Designing a nanobody against a head-tail connector protein

Our target is a head-tail connector protein from Comamonadaceae: MITSLDLARRYCRASTSDDVLLTLLVEAAEGLAEKFLNRKVFADQVALDAALADGTAGDSPMVANAQFRAAVLEMVSDRYDKRGDQPTPAAMTRAERILWTDRVGLGV

Our starting nanobody, numbered sequentially like the target: QVKLEESGGGSVQAGGSLRLSCAASGHIYGILLMGWFRQVPGKEREGVARIITSSGTTWYADSVRDRFTISQDNAKNTVYLQMNSLKLEDTAIYYCTLYERERGSPYGYRQVWGQGTQVTVSS

Modelled complex:
Amino acid sequence: MITSLDLARRYCRASTSDDVLLTLLVEAAEGLAEKFLNRKVFADQVALDAALADGTAGDSPMVANAQFRAAVLEMVSDRYDKRGDQPTPAAMTRAERILWTDRVGLGV
Amino acid sequence: QVKLEESGGGSVQAGGSLRLSCAASGHIYGILLMGWFRQVPGKEREGVARIITSSGTTWYADSVRDRFTISQDNAKNTVYLQMNSLKLEDTAIYYCTLYERERGSPYGYRQVWGQGTQVTVSS
């Protein structure tokens, strides 16, 4: 997990009784963000260096920034508040706009 | 953009040695890692050796551990692969690679590949 559970709990104003749900929502949102970015994202430089050494960093690795975490939290809070199985279209659009400038591999 | 130029490939008998070189040139914004992959026709490209340029930390595939040594000359942005005790199974195209920082991004990197150099080991 790249986005901390504590940050997600605070952002959603949730209790620790929701930690299993929030973990699933964060992991799902991070997967959607990575798919949209078309790149592997690492929590910090230490995690990236380990993946580089292991050969698992992919073609265009990235260290997570505030924009990545903000986009994840947009999707997590939307699903948490609405109890949906996916983010609403509006939440997805906001997340994608946040991520847009870090996106790779779209015909360039 | 960074360009990679491999040299040192060729033909050698089993048990012999070769030394590959790879020099990075051009507009270099920061190199995080340099290394070598190899590919046998009909198989997927596999990692051989890598070095993190700042720390000197190395990694080797199990199939080449204790036979191959990766080293660097940071003043020349060059890495070397010393290949000893070569086996028939080491026959492949060897590709140099690096990860460089993306222009205008403190967070993103991209992998750059050389054109490859043939290593052929014969009995």

The structures here, and every verdict on whether binding rises, falls or holds, come from computation rather than measurement.

We begin with arginine in place of Gln111, in the binder's CDR3 loop. The glutamine rests against the target's Asp59, and their backbones share a hydrogen bond. Computed binding goes up, so we carry this mutation forward. Arginine keeps those contacts and adds a salt bridge to Asp59. That charge pair may help, though this comparison cannot show that it is essential.

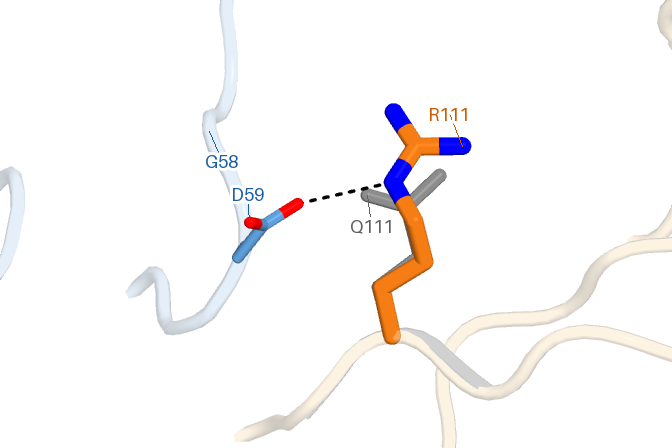
Arginine in place of Gln111 near target Gly58 and Asp59, with the old side chain gray, the new one orange and the target's residues blue. Here and below, any dashes link polar atoms that lie close in one sampled model; only those that persist from model to model count as bonds in the text.

Next comes proline in place of Arg50, in CDR2. The arginine hydrogen-bonds to the backbone of target Leu52 and Ala53, near the end of a helix. This design is disfavored by the calculation. Proline only grazes Ala53, although binder Trp59 now packs there. With neither the reach nor a hydrogen-bond donor, proline probably cannot do arginine's job.

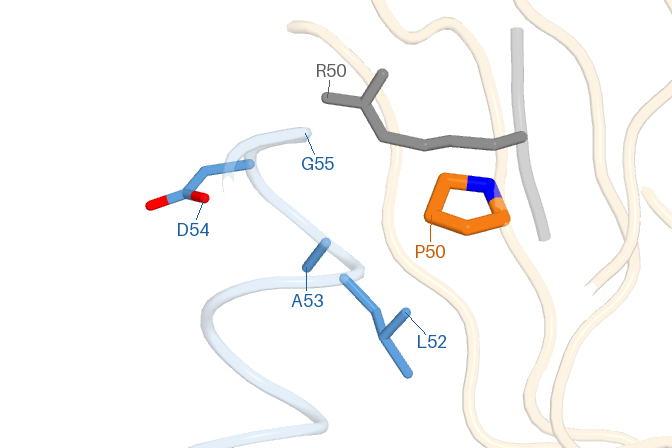
Proline in place of Arg50, with target Leu52, Ala53, Asp54 and Gly55.

Back in CDR3, we try glutamine in place of Tyr109. The tyrosine lies against target Leu48 and Pro61 and makes a backbone hydrogen bond with Pro61. The design is predicted to bind more weakly. Glutamine holds on to Pro61 but loses Leu48, and binder Leu32 loses its packing on target Leu52. A slim, polar side chain seems a poor cover for this nonpolar patch.

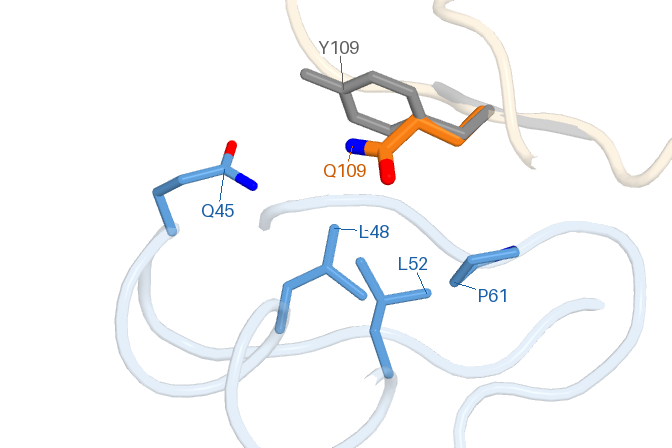
Glutamine in place of Tyr109, with target Gln45, Leu48, Leu52 and Pro61.

What about isoleucine in place of the same Tyr109, with its contacts to Leu48 and Pro61? Computed binding goes down. Isoleucine touches both residues and keeps the backbone bond, so the contacts alone do not explain the loss. Taking the two substitutions together, I suspect that the broad aromatic ring matters.

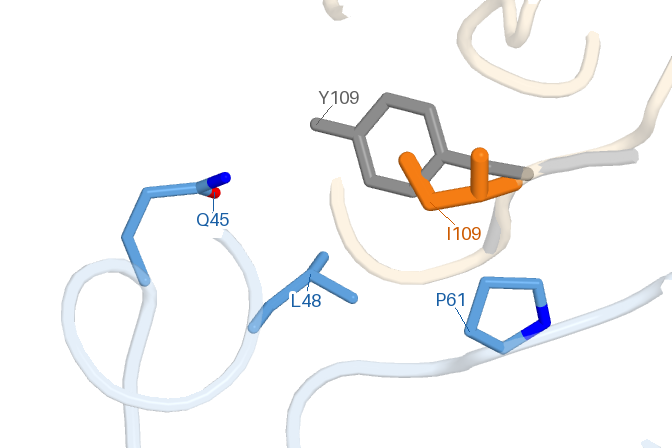
Isoleucine in place of Tyr109, with target Gln45, Leu48 and Pro61.

Now we go to CDR1 and put tryptophan in place of Leu32, which packs against target Leu52. The calculation disfavors it. Tryptophan still touches Leu52, and it also packs on and hydrogen-bonds to target Asp49, while binder Tyr109 picks up a hydrogen bond to target Gln45. Notice that added contacts need not improve a design. The large ring may fit awkwardly against the helix.

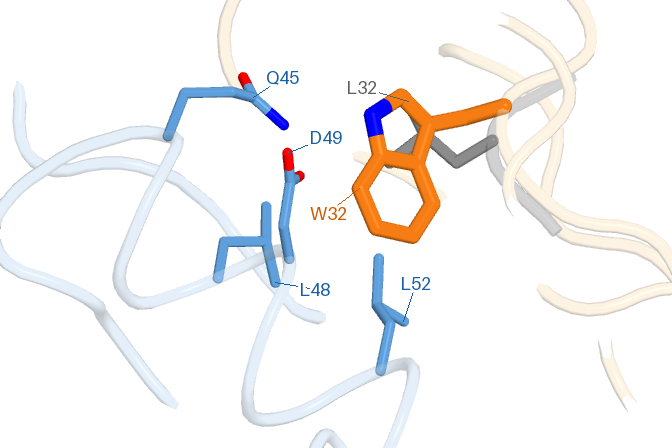
Tryptophan in place of Leu32, with target Gln45, Leu48, Asp49 and Leu52.

The next design has leucine in place of Gly108, in CDR3. The glycine only brushes target Arg39, Pro61 and Met62. This one is predicted to bind more tightly and becomes the best design so far. Leucine packs against target Arg39, Met62 and Asp102. Its binder neighbors gain too: Tyr99 packs on target Ala57, Tyr107 packs on Val63, and the backbone of Tyr109 hydrogen-bonds to Arg39. A side chain here likely fills space that glycine leaves empty and helps seat the loop.

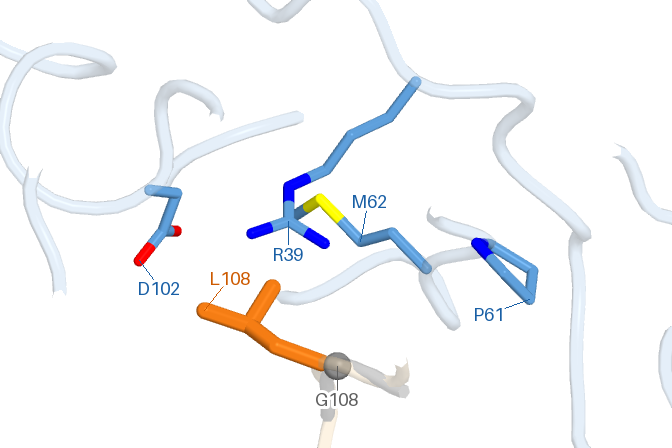
Leucine in place of Gly108, with target Arg39, Pro61, Met62 and Asp102.

Two positions along, we put lysine in place of Arg110, which lies just within reach of target Asp59 and Ser60. Computed binding is essentially unchanged, and we keep the arginine. Lysine only skims Asp59, while binder Arg50 gains packing on target Asp54. Swapping one positive residue for another at the fringe of the interface apparently matters little.

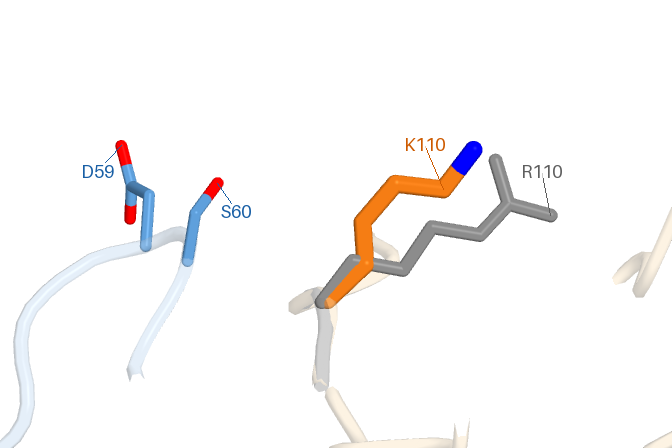
Lysine in place of Arg110, with target Asp59 and Ser60.

Now consider three mutations together: tyrosine in place of Arg50, and lysine in place of both Arg110 and Arg111. Arg50 bonds to the backbone of target Leu52 and Ala53, Arg110 sits at the fringe, and Arg111 pairs with Asp59. Computed binding goes down sharply. Tyr50 keeps those hydrogen bonds and packs on both residues, Lys110 stays peripheral, and Lys111 touches Asp59 without the salt bridge. Elsewhere, binder Leu32 gains target Leu48, and Tyr99 loses Ala57. Since Lys110 alone makes little difference, suspicion falls on the other two mutations, but we cannot separate them.

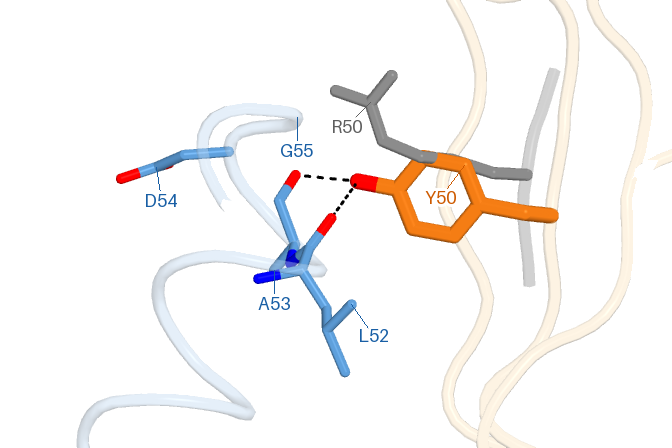
Tyrosine in place of Arg50, with target Leu52, Ala53, Asp54 and Gly55.

We turn to arginine in place of Tyr107, in CDR3. This tyrosine packs on target Val63 and Asn65 and pairs backbone to backbone with Val63. The design is predicted to bind more weakly. Arginine preserves those contacts and adds a hydrogen bond to the backbone of Ala64, but its charge comes close to target Arg69, and binder Tyr109 loses its bond to Gln45. Repulsion may contribute, as may the loss of the tyrosine ring.

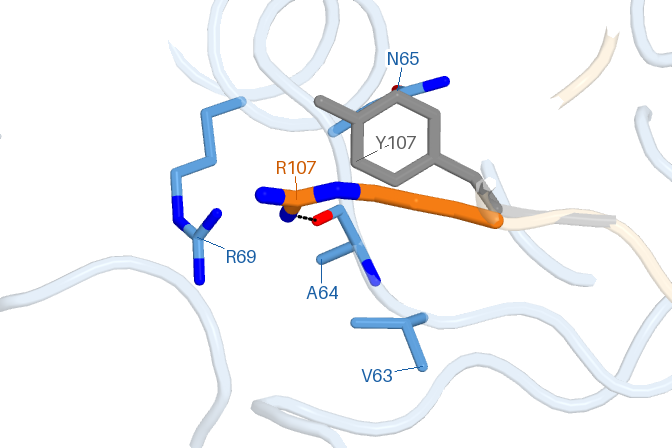
Arginine in place of Tyr107, with target Val63, Ala64, Asn65 and Arg69.

In CDR2, we try leucine in place of Ile52, which makes only glancing contact with target Ala53. The calculation favors this design, and we build on it from here. The binder's new leucine packs against the target's own Leu52, although the bond from binder Tyr109 to Gln45 is lost. Leucine branches farther from the backbone than isoleucine, which plausibly lets it reach the helix better.

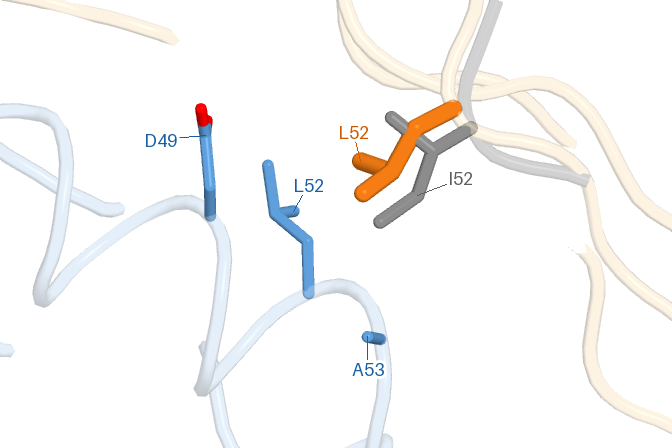
Leucine in place of binder Ile52, with target Asp49, Leu52 and Ala53.

We return to Tyr107, lying against target Val63 and Asn65, and put histidine in its place. Computed binding goes down. Histidine keeps the backbone pairing and the Asn65 contact, and adds a hydrogen bond to the backbone of Val63, but it no longer packs on that valine. With arginine disfavored too, the site seems to value tyrosine's larger ring over an extra hydrogen bond.

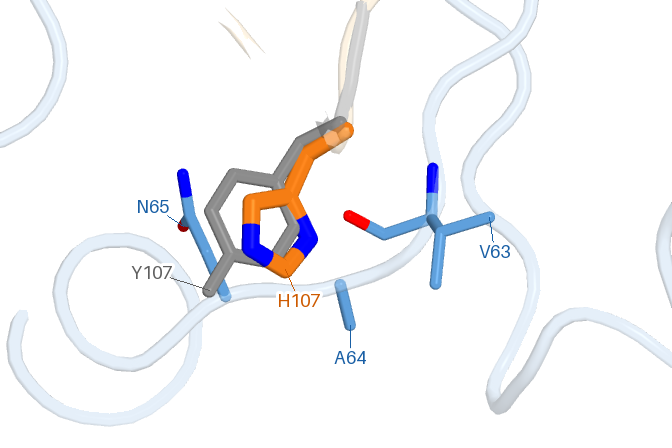
Histidine in place of Tyr107, with target Val63, Ala64 and Asn65.

The next design combines lysine in place of Leu32, aspartate in place of Tyr99 and tryptophan in place of Tyr107. Leu32 touches target Leu52, and Tyr107 touches Val63 and Asn65. Tyr99, in CDR3, packs on target Leu52, Ala57 and Pro61 and hydrogen-bonds to the backbone of Gly58. This combination is strongly disfavored by the calculation. No reliable binding arrangement emerges, so we cannot read off new contacts. Putting two charges against nonpolar surface is a plausible cause, but no single mutation can be blamed.

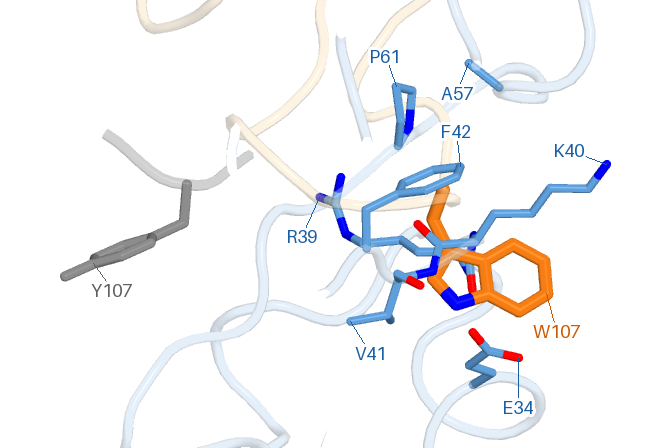
Tryptophan in place of Tyr107, with the variant laid onto the earlier design's pose and target Glu34, Arg39, Lys40, Val41, Phe42, Ala57 and Pro61 drawn.

Now we put valine in place of Arg50. At this stage the arginine hydrogen-bonds to the backbone of target Leu52, Ala53 and Asp54 and packs on the latter two. The design is predicted to bind much more weakly. Valine makes no lasting contact with the target, and binder Tyr99 loses Ala57. Carbonyl oxygens at the end of a helix welcome a long, positive hydrogen-bond donor, which may be why no replacement we have seen matches arginine.

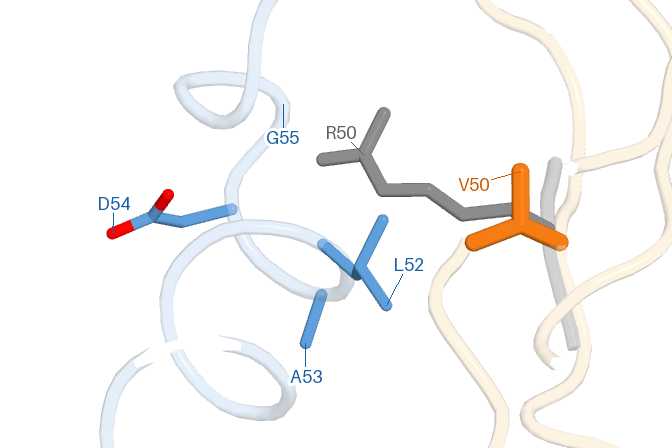
Valine in place of Arg50, with target Leu52, Ala53, Asp54 and Gly55.

Next is arginine in place of Leu108, which packs on target Arg39, Met62 and Asp102. Computed binding stays about level, so leucine remains. Arginine retains that packing and adds a salt bridge to Asp102 and a hydrogen bond to the backbone of target Gly107. However, it sits near the positive Arg39, and binder Tyr107 loses its packing on Val63. The gains and costs may cancel, and what both residues offer over glycine is bulk.

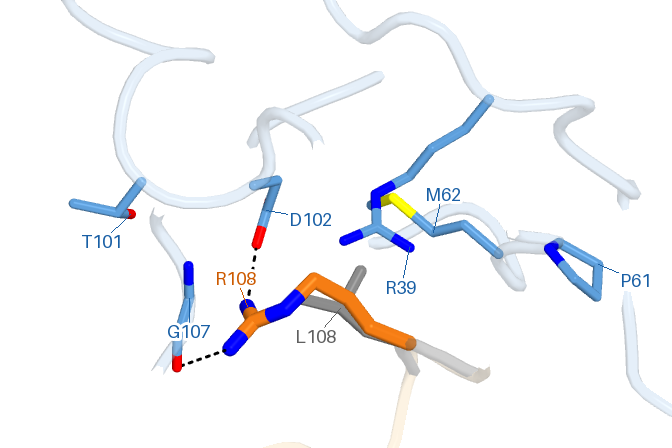
Arginine in place of Leu108, with target Arg39, Pro61, Met62, Thr101, Asp102 and Gly107.

Here is another set of three: isoleucine in place of Leu32, valine in place of Trp59 and valine in place of Glu100. Leu32 packs on target Leu52, Trp59 in CDR2 now only grazes Ala53, and Glu100 in CDR3 has no stable contact with the target. Computed binding goes up, and we keep all three. Ile32 holds the contact with target Leu52, Val59 packs on Ala53, and Val100 stays out of contact. Binder Leu52 shifts from target Leu52 to Asp49 and Ala53, and Arg50 gives up its bond to Asp54. The fit along the helix may be better, but we cannot credit any one mutation.

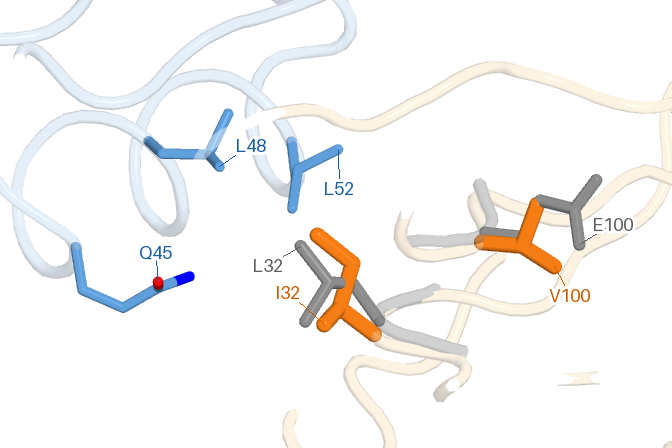
Isoleucine in place of Leu32 and valine in place of Glu100, with target Gln45, Leu48 and Leu52.

We then try valine in place of Arg111, which has its salt bridge, packing and backbone hydrogen bond with target Asp59. Computed binding hardly moves, and arginine stays. Valine loses the salt bridge but keeps the other contacts. So the charge pair looks dispensable in this design, and it may not fully explain arginine's earlier advantage over glutamine.

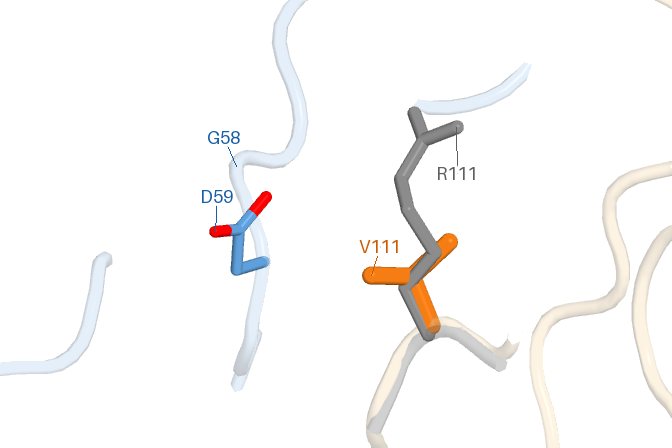
Valine in place of Arg111, with target Gly58 and Asp59.

The best design overall therefore carries Ile32, Leu52, Val59, Val100, Leu108 and Arg111. It is predicted to bind far more tightly than the starting nanobody, and its interface is modelled with confidence.

Its sequence is: QVKLEESGGGSVQAGGSLRLSCAASGHIYGIILMGWFRQVPGKEREGVARILTSSGTTVYADSVRDRFTISQDNAKNTVYLQMNSLKLEDTAIYYCTLYVRERGSPYLYRRVWGQGTQVTVSS

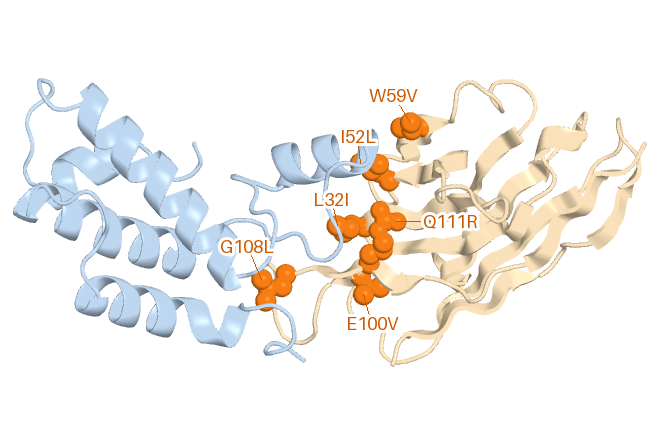
The whole final complex, with the target pale blue, the binder pale orange and the side chains that differ from the start as orange spheres.

So what does this target want? Along its helix from Leu48 to Ala53, the predictions favor moderate-sized aliphatic side chains, like those at binder positions 32, 33, 52 and 59, with arginine at 50 reaching the backbone at the helix end. Against the loop from target Ala57 to Asn65, they favor tyrosines at binder positions 107 and 109. Tyr99 bridges helix and loop, though it is never changed alone, and binder Glu102 forms an untested salt bridge with target Arg39.

Binder positions 107, 109 and 111 also grip that loop through backbone hydrogen bonds. Position 111 accepts arginine or valine, position 110 accepts either positive residue, and position 108 does better with the bulk of leucine or arginine than with glycine. The predictions argue against short side chains at 50, tryptophan at 32, giving up tyrosine at 107 or 109, and, less certainly, charges at 32 and 99. On this surface they tend to favor well-fitted packing over extra polar contacts.